# Mutating a nanobody against a DUF3866 family protein

Our target is a DUF3866 family protein from Promicromonosporaceae, possibly a single domain of it: MITWRTATVVSHAKAWTGAQELNVKLHTPLPGRPDDPHATVRALAYTQLVGTPHPGDHVLLNVSALARGLGTGGYALVVGLGQDSVAGP

Our starting nanobody, numbered sequentially rather than by an antibody scheme, is: QVQLQESGGGLVQAGGSLRLSCAKSGRTSIILIAGWFRQAPGKEREFVAAISFVVGSRNYADSVKGRFTILRDKGMNTAYLQMNSLEPEDTAVYYCAALIQDLYTLEVRLFWGQGTQVTVSS

Modelled complex:
């Protein structure tokens, strides 16, 4: 199941060519984690495709891998940046 | 197993138009975001345009705004780049890139196409 969440960027973490790792605070808990309503999770932005999110920005995330619990390599993936939180166009 | 294939490149006169296509192979995945990049001889690869298949937002490099339009073909896993009012400076190899999610594993990976040549003559 594809799972989406909105979040606020807290800070930048590591970066490498074309990618920015972020710490983000989810606006809604991950499925199966209702007791952590303000979870901070690791997110990844492929910056050539989505730009670089800044602290305070709202982002739309694909959290499907995190929600499924697919191990330590899972990131939330930025799919919307500082604009339409959902619906767009 | 998943691949991106560009098509639609070629030779065109200045002021002309071309439409590039970027098609994803594989039936068990979807594109989340697609973008186009280009590289002219002796230059670094540069961003051209990107579209989120999720929210529909589009971004363009300043050099192509008003002339190029990035489009998606909903449900067919294809992105397009409509290039109008082409100039000789648009001559480059055009690459597509996409973040693609596998529907079974739910993993998201970045894929690149092999490139298609666009040549704009005076």
């Amino acid at each position: 199941m594809i799972t989406w969440r909105t979040a606020t960027v807290v800070s930048h973490a590591k970066a490498w060519t074309g990618a920015q790792e972020l710490n983000v605070k989810l606006h809604t808990p991950l499925p199966g984690r209702p007791d952590d309503p303000h979870a901070t999770v690791r997110a990844l932005a492929y910056t050539q495709l989505v730009g670089t999110p800044h602290p305070g920005d709202h982002v739309l995330l694909n959290v499907s891998a995190l929600a499924r619990g697919l191990g330590t390599g899972g990131y939330a993936l930025v799919v919307g940046l500082g604009q339409d939180s959902v619906a767009g166009p | 197993q998943v691949q991106l294939q560009e098509s639609g490149g070629g030779l065109v006169q200045a002021g002309g138009s071309l439409r590039l296509s970027c098609a994803k192979s594989g039936r068990t995945s979807i594109i989340l975001i697609a973008g186009w990049f280009r590289q002219a001889p002796g230059k670094e690869r540069e961003f051209v345009a990107a579209i989120s298949f999720v929210v529909g937002s589009r971004n363009y490099a300043d050099s192509v705004k008003g002339r190029f339009t990035i489009l998606r073909d909903k449900g067919m896993n294809t992105a397009y780049l409509q290039m109008n009012s082409l100039e000789p400076e648009d001559t480059a190899v055009y690459y597509c890139a996409a973040l693609i999610q596998d529907l079974y594993t739910l993993e998201v990976r970045l894929f690149w196409g092999q490139g298609t040549q666009v040549t704009v003559s005076s």

Every structure and every effect on binding here comes from computation, not from an experiment.

## Round 1: L to T at position 32, T to L at position 105

We begin with L to T at position 32 in CDR1 and T to L at position 105 in CDR3, and the pair ranks worse. Originally, L32 rests against target N62 and V79, while T105 grazes target R68 and L70. The variant cannot be placed reliably, and we cannot separate the mutations. The starting design remains our best so far, the incumbent.

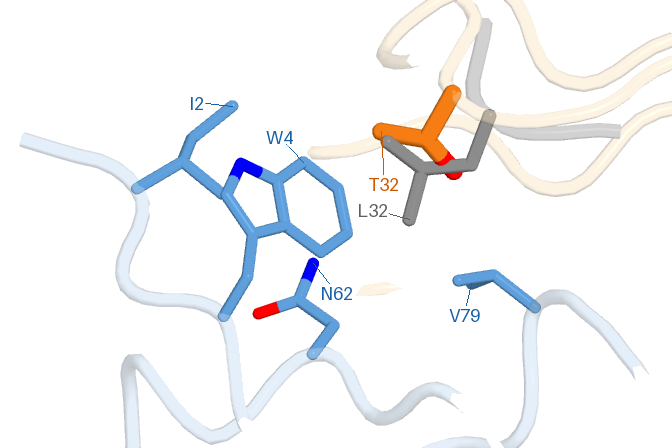
L to T at position 32, old side chain gray and new orange, with target I2, W4, N62 and V79 in blue. The close-ups each come from a single predicted structure, whose polar contacts are dashed; the description keeps to bonds found in a majority of the models.

## Round 2: A to E at position 50

In CDR2, A to E at position 50 brings a large predicted loss. The alanine just reaches target L49; with glutamate, no dependable complex emerges. A longer, charged side chain probably fits badly beside that leucine.

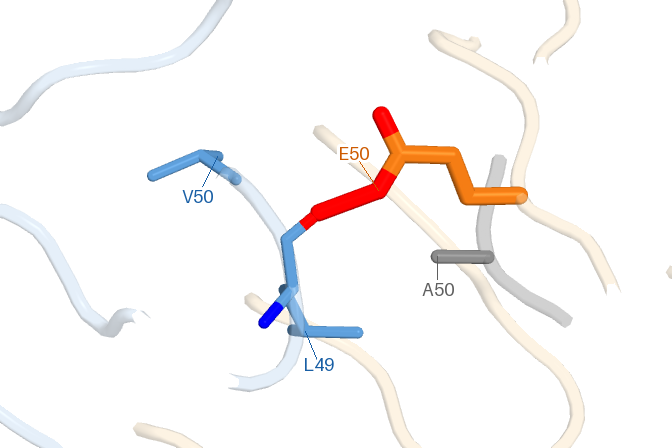
A to E at position 50, with target L49 and V50.

## Round 3: Q to L at position 101

Q to L at position 101, in CDR3, ranks about the same. Glutamine hydrogen-bonds to target N62 and S64, whereas leucine leans on target I2. Nonpolar contact may offset the missing bonds. We keep glutamine.

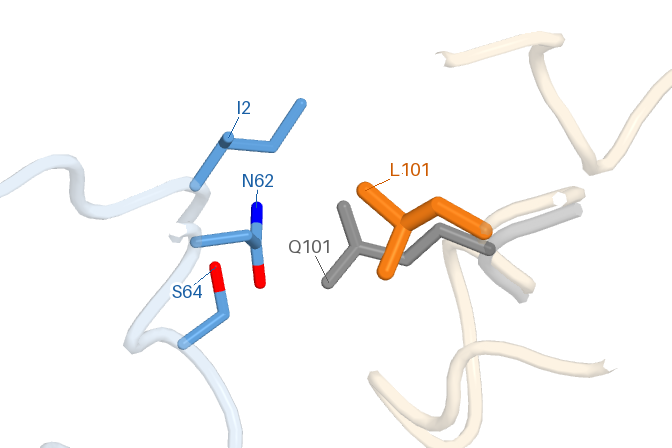
Q to L at position 101, with target I2, N62 and S64.

## Round 4: T to N at position 28, V to I at position 108

Together, T to N at position 28 and V to I at position 108 make a better predicted binder. CDR1 position 28 has no stable target contact either way. In CDR3, isoleucine keeps valine's contact with target L77 and adds target N62. Its extra carbon is a plausible cause, though untested alone. Both mutations enter the incumbent.

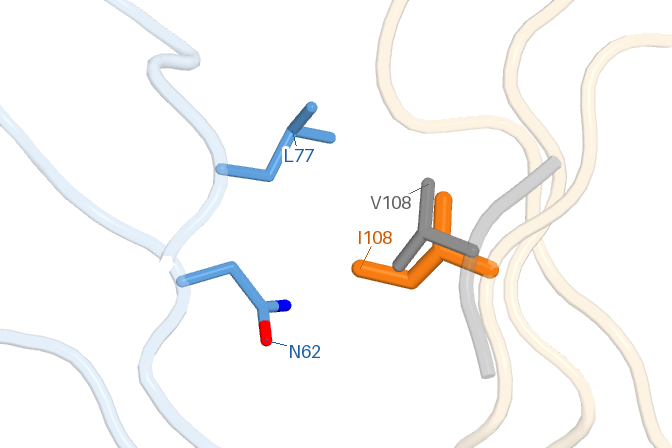
V to I at position 108, with target N62 and L77.

## Round 5: L to Y at position 99, I to M at position 108

Within CDR3, we combine L to Y at position 99 with I to M at position 108, and the design ranks far worse. In the incumbent, L99 meets target Y46 and L49, and I108 meets target N62 and L77. The variant's placement is uncertain. Tyrosine's bulk, methionine's different shape, or both could be responsible.

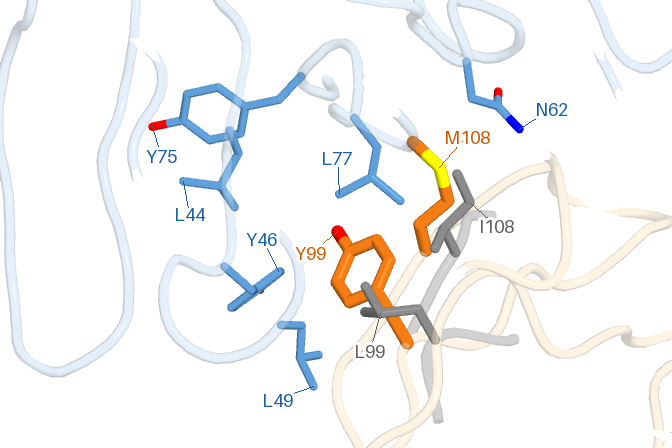
L to Y at position 99 and I to M at position 108, with target residues including Y46, L49, N62 and L77.

## Round 6: N to F at position 59

For N to F at position 59, in CDR2, the predicted effect is strongly negative. Asparagine only brushes target L49, and phenylalanine leaves us without a trustworthy arrangement. Perhaps there is no room for a ring here.

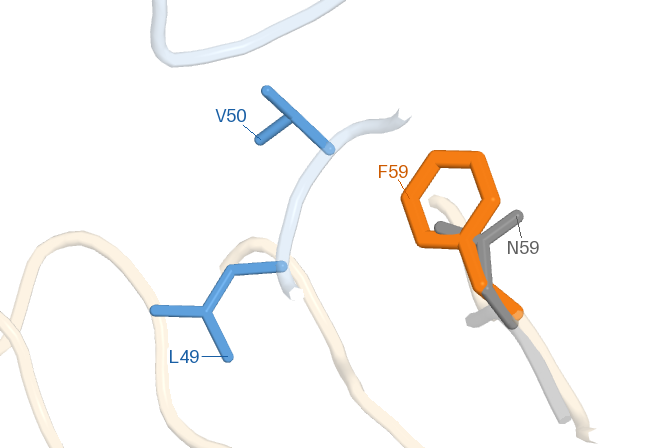
N to F at position 59, with target L49 and V50.

## Round 7: S to G at position 52, L to F at position 106

Pairing S to G at position 52 with L to F at position 106 is expected to reduce affinity sharply. In CDR2, glycine loses serine's hydrogen bond to the backbone of target V79. In CDR3, phenylalanine retains leucine's target partners, M1, S64 and R68. Binder V55 gains target L60, but binder V54 and Q101 lose target V79 and I2, respectively. The missing bond is a suspect, although the pairing prevents a verdict.

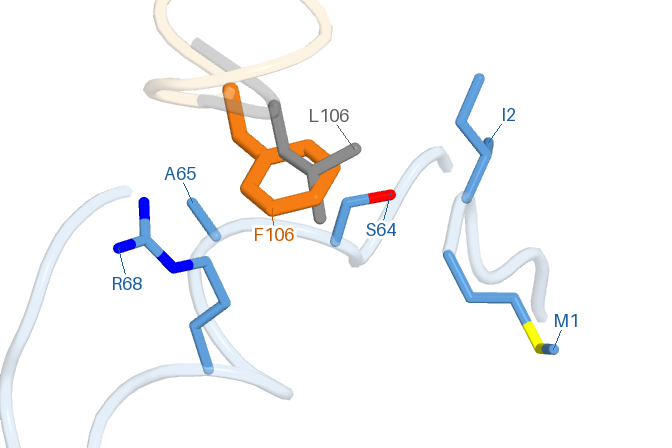
L to F at position 106, with target M1, I2, S64, A65 and R68.

## Round 8: V to G at position 54, L to W at position 99

V to G at position 54 plus L to W at position 99 gives a far poorer predicted binder. Beforehand, V54 in CDR2 lies against target W4 and V79, and L99 against target Y46 and L49. Afterwards, we have no reliable geometry. Removing one hydrophobic side chain and greatly enlarging another could each do harm.

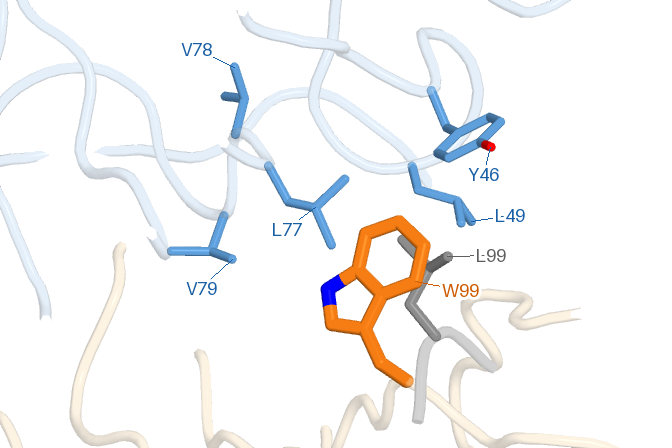
L to W at position 99, with target Y46, L49, L77, V78 and V79.

## Round 9: G to I at position 35

With G to I at position 35, in CDR1, the design ranks far worse. Glycine makes marginal contact with target L49, and the variant finds no convincing fit. A branched side chain may crowd that leucine or the nanobody's own fold.

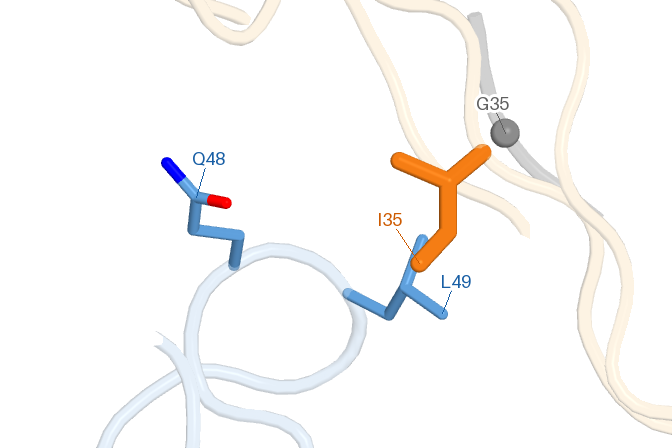
G to I at position 35, laid onto the incumbent's pose, with target Q48 and L49.

## Round 10: Y to I at position 104

Y to I at position 104, in CDR3, leaves the ranking essentially unchanged. Both residues only skim target R68, which suggests the ring contributes little. Binder I30 loses target I2 without evident cost. The incumbent stays.

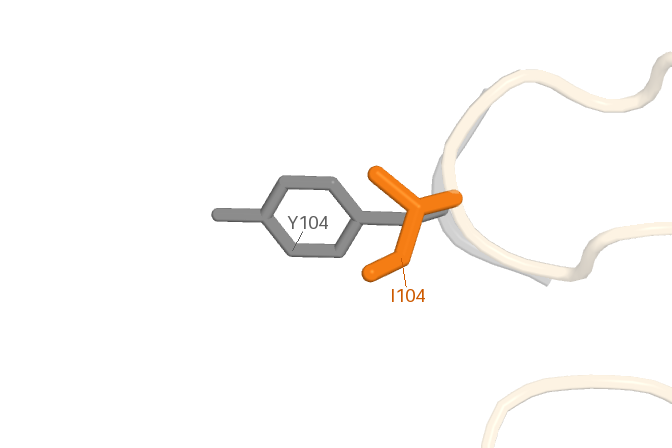
Y to I at position 104, with no target residue near enough to draw.

## Round 11: L to Y at position 32

Now take L to Y at position 32: a large predicted loss. Leucine sits against target V79, while the tyrosine variant cannot be positioned with confidence. This site may prefer a medium-sized nonpolar residue, which would also fit the paired threonine mutation in round 1.

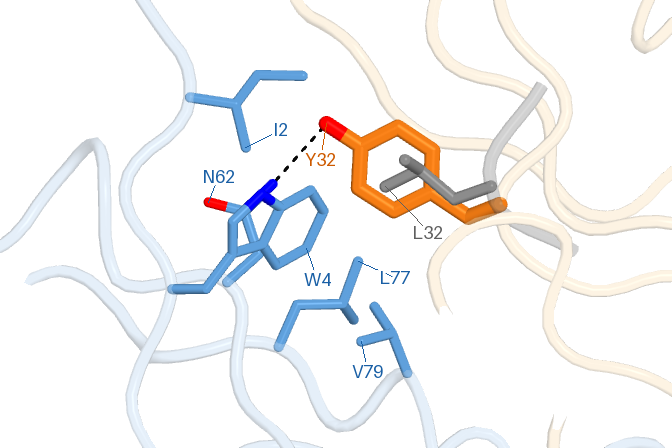
L to Y at position 32, with target I2, W4, N62, L77 and V79.

## Round 12: L to S at position 106

The predicted effect of L to S at position 106 is negative. Leucine spans target M1, S64 and R68; serine reaches target S64 and A65. Binder Y104 gains a backbone hydrogen bond to target R68, but binder Q101 loses target I2. The new bond apparently cannot replace leucine's broader packing.

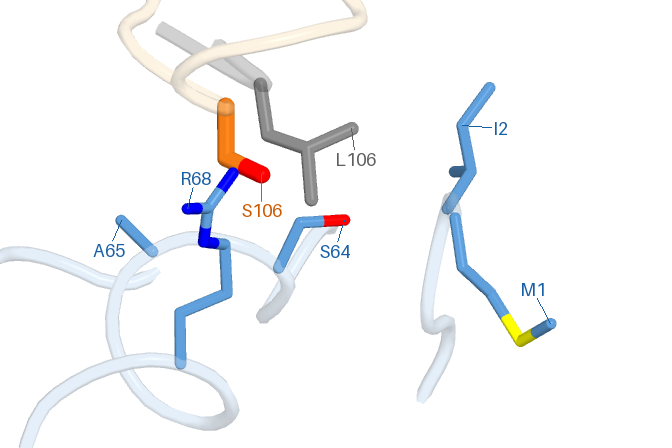
L to S at position 106, with target M1, I2, S64, A65 and R68.

## Round 13: S to Y at position 52

S to Y at position 52 ranks worse. Tyrosine spreads over target V50, V79, G80 and L81, but gives up the hydrogen bond to the V79 backbone. Binder A50 also loses target L49, and binder V54 loses target V79. A small, well-placed hydroxyl seems worth more here than a broad ring.

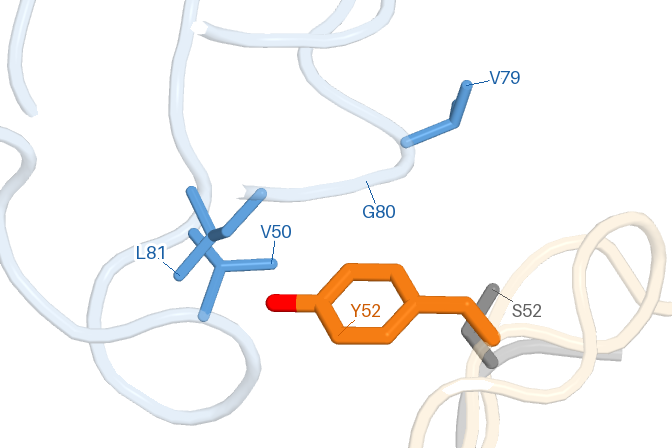
S to Y at position 52, with target V50, V79, G80 and L81.

## Round 14: S to F at position 57

Also in CDR2, S to F at position 57 makes a poorer predicted binder. Serine has no consistent target partner, and phenylalanine merely grazes target L49, V50 and S85. Meanwhile, binder I33 and V54 lose target V50 and V79, respectively. The ring may unsettle its neighbours while adding little.

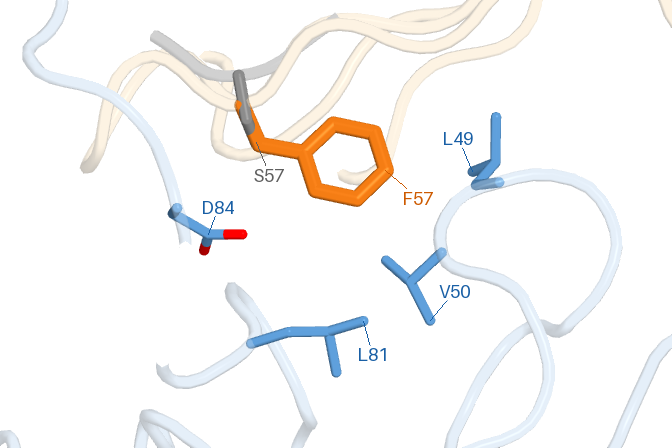
S to F at position 57, with target L49, V50, L81 and D84.

## Round 15: L to G at position 99

For L to G at position 99, the predicted effect is roughly neutral. Packing against target Y46 and L49 dwindles to a faint touch on L49. Binder I30 and Q101 lose target I2, yet binder L32 gains target N62 and binder I33 gains target Y46, perhaps compensating. We retain the incumbent.

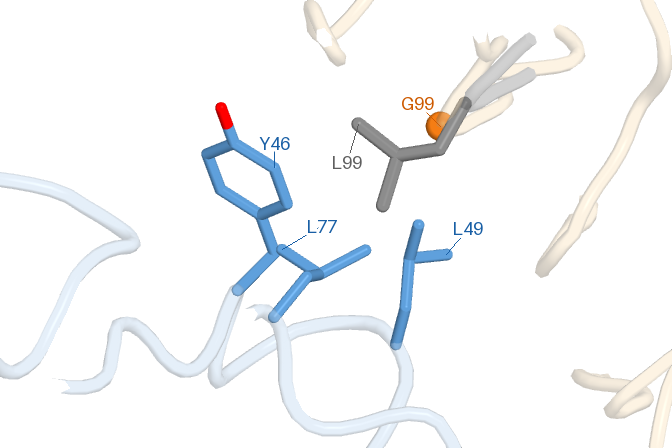
L to G at position 99, with target Y46, L49 and L77.

## Round 16: L to V at position 99

L to V at position 99 is expected to enhance affinity, and it joins the incumbent. Valine keeps target Y46 and lets go of target L49. Although binder I30 loses target I2, binder V54 gains contact with target V86 and a backbone-to-backbone hydrogen bond with target A87.

A compact side chain may let the interface settle while preserving packing that glycine cannot offer. That fits the tyrosine and tryptophan results too, though each came with another mutation.

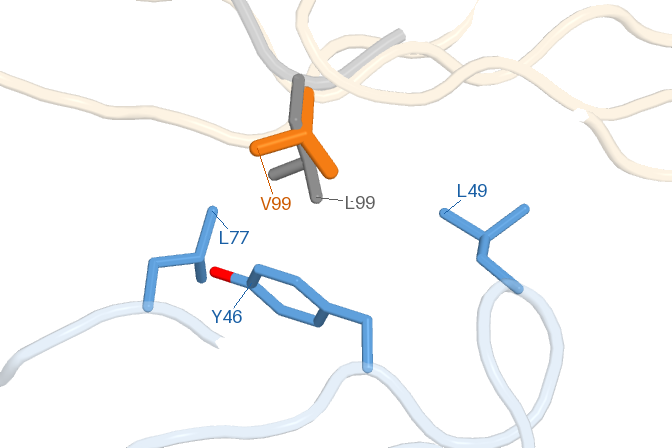
L to V at position 99, with target Y46, L49 and L77.

## Round 17: L to V at position 110

Further along CDR3, L to V at position 110 yields a predicted loss. Both residues contact target Y46, and binder I30 even regains target I2. The contacts do not explain this result.

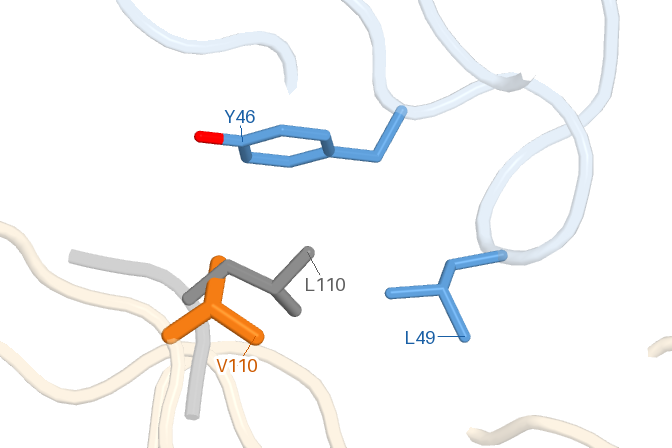
L to V at position 110, with target Y46 and L49.

## Round 18: S to G at position 52, Y to F at position 104

Combining S to G at position 52 with Y to F at position 104 ranks far worse. F104 forms a backbone hydrogen bond to target R68, which tyrosine only brushed. But serine's bond to target V79 disappears, as does binder V54's contact there. Round 7 shows the same losses, which points toward glycine without isolating it.

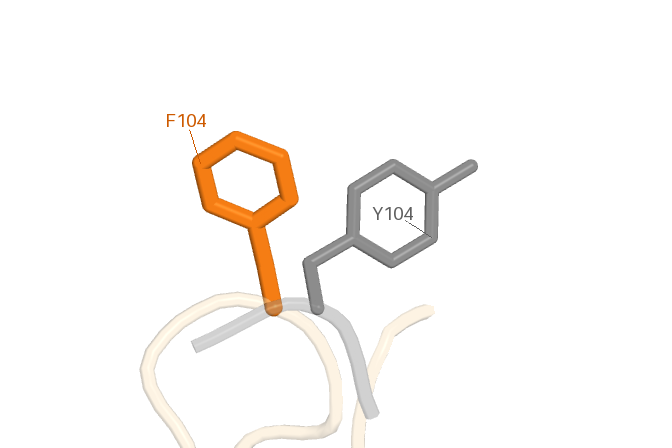
Y to F at position 104, with no target residue near enough to draw.

## Round 19: I to L at position 33

In CDR1, I to L at position 33 delivers a predicted gain and enters the incumbent. Leucine keeps target L49 and V79 but drops target V50, while binder I30 recovers target I2. These side chains are isomers, so the benefit probably comes from shape.

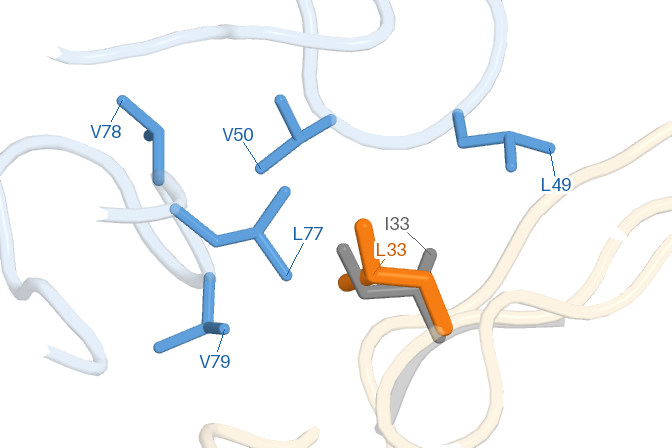
I to L at position 33, with target L49, V50, L77, V78 and V79.

## The mutations carried forward

Our best design carries T to N at position 28, I to L at position 33, L to V at position 99 and V to I at position 108. It ranks far better than the start, and its interface is confidently predicted.

Its sequence is: QVQLQESGGGLVQAGGSLRLSCAKSGRNSIILLAGWFRQAPGKEREFVAAISFVVGSRNYADSVKGRFTILRDKGMNTAYLQMNSLEPEDTAVYYCAAVIQDLYTLEIRLFWGQGTQVTVSS

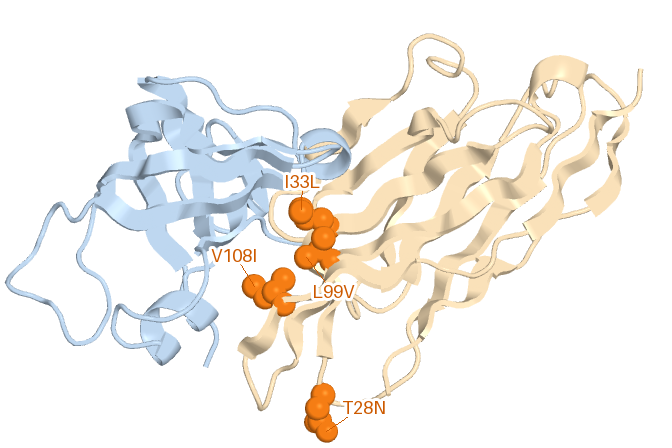
The final complex, target pale blue and binder pale orange, with side chains that differ from the start as orange spheres.

So what does this target want? The predictions favor moderately sized aliphatic residues against its hydrophobic Y46, L49, L77 and V79: leucine at binder positions 32, 33 and 110, valine at 99 and isoleucine at 108. Framework F37 and F47 meet target Q48.

In CDR2, they favor serine at 52, bonding to the target V79 backbone, and retain valine at 54 against target W4, V79 and V86. In CDR3, leucine at 106 covers target M1 and S64, while positions 101 and 104 tolerate the aliphatic replacements tried.

They argue against charge at binder position 50, bulk at 35, shortening 106 or 110, and aromatic rings at 32, 52, 57, 59 and possibly 99. Above all, the predictions favor small adjustments of hydrophobic shape that leave the S52 hydrogen bond intact.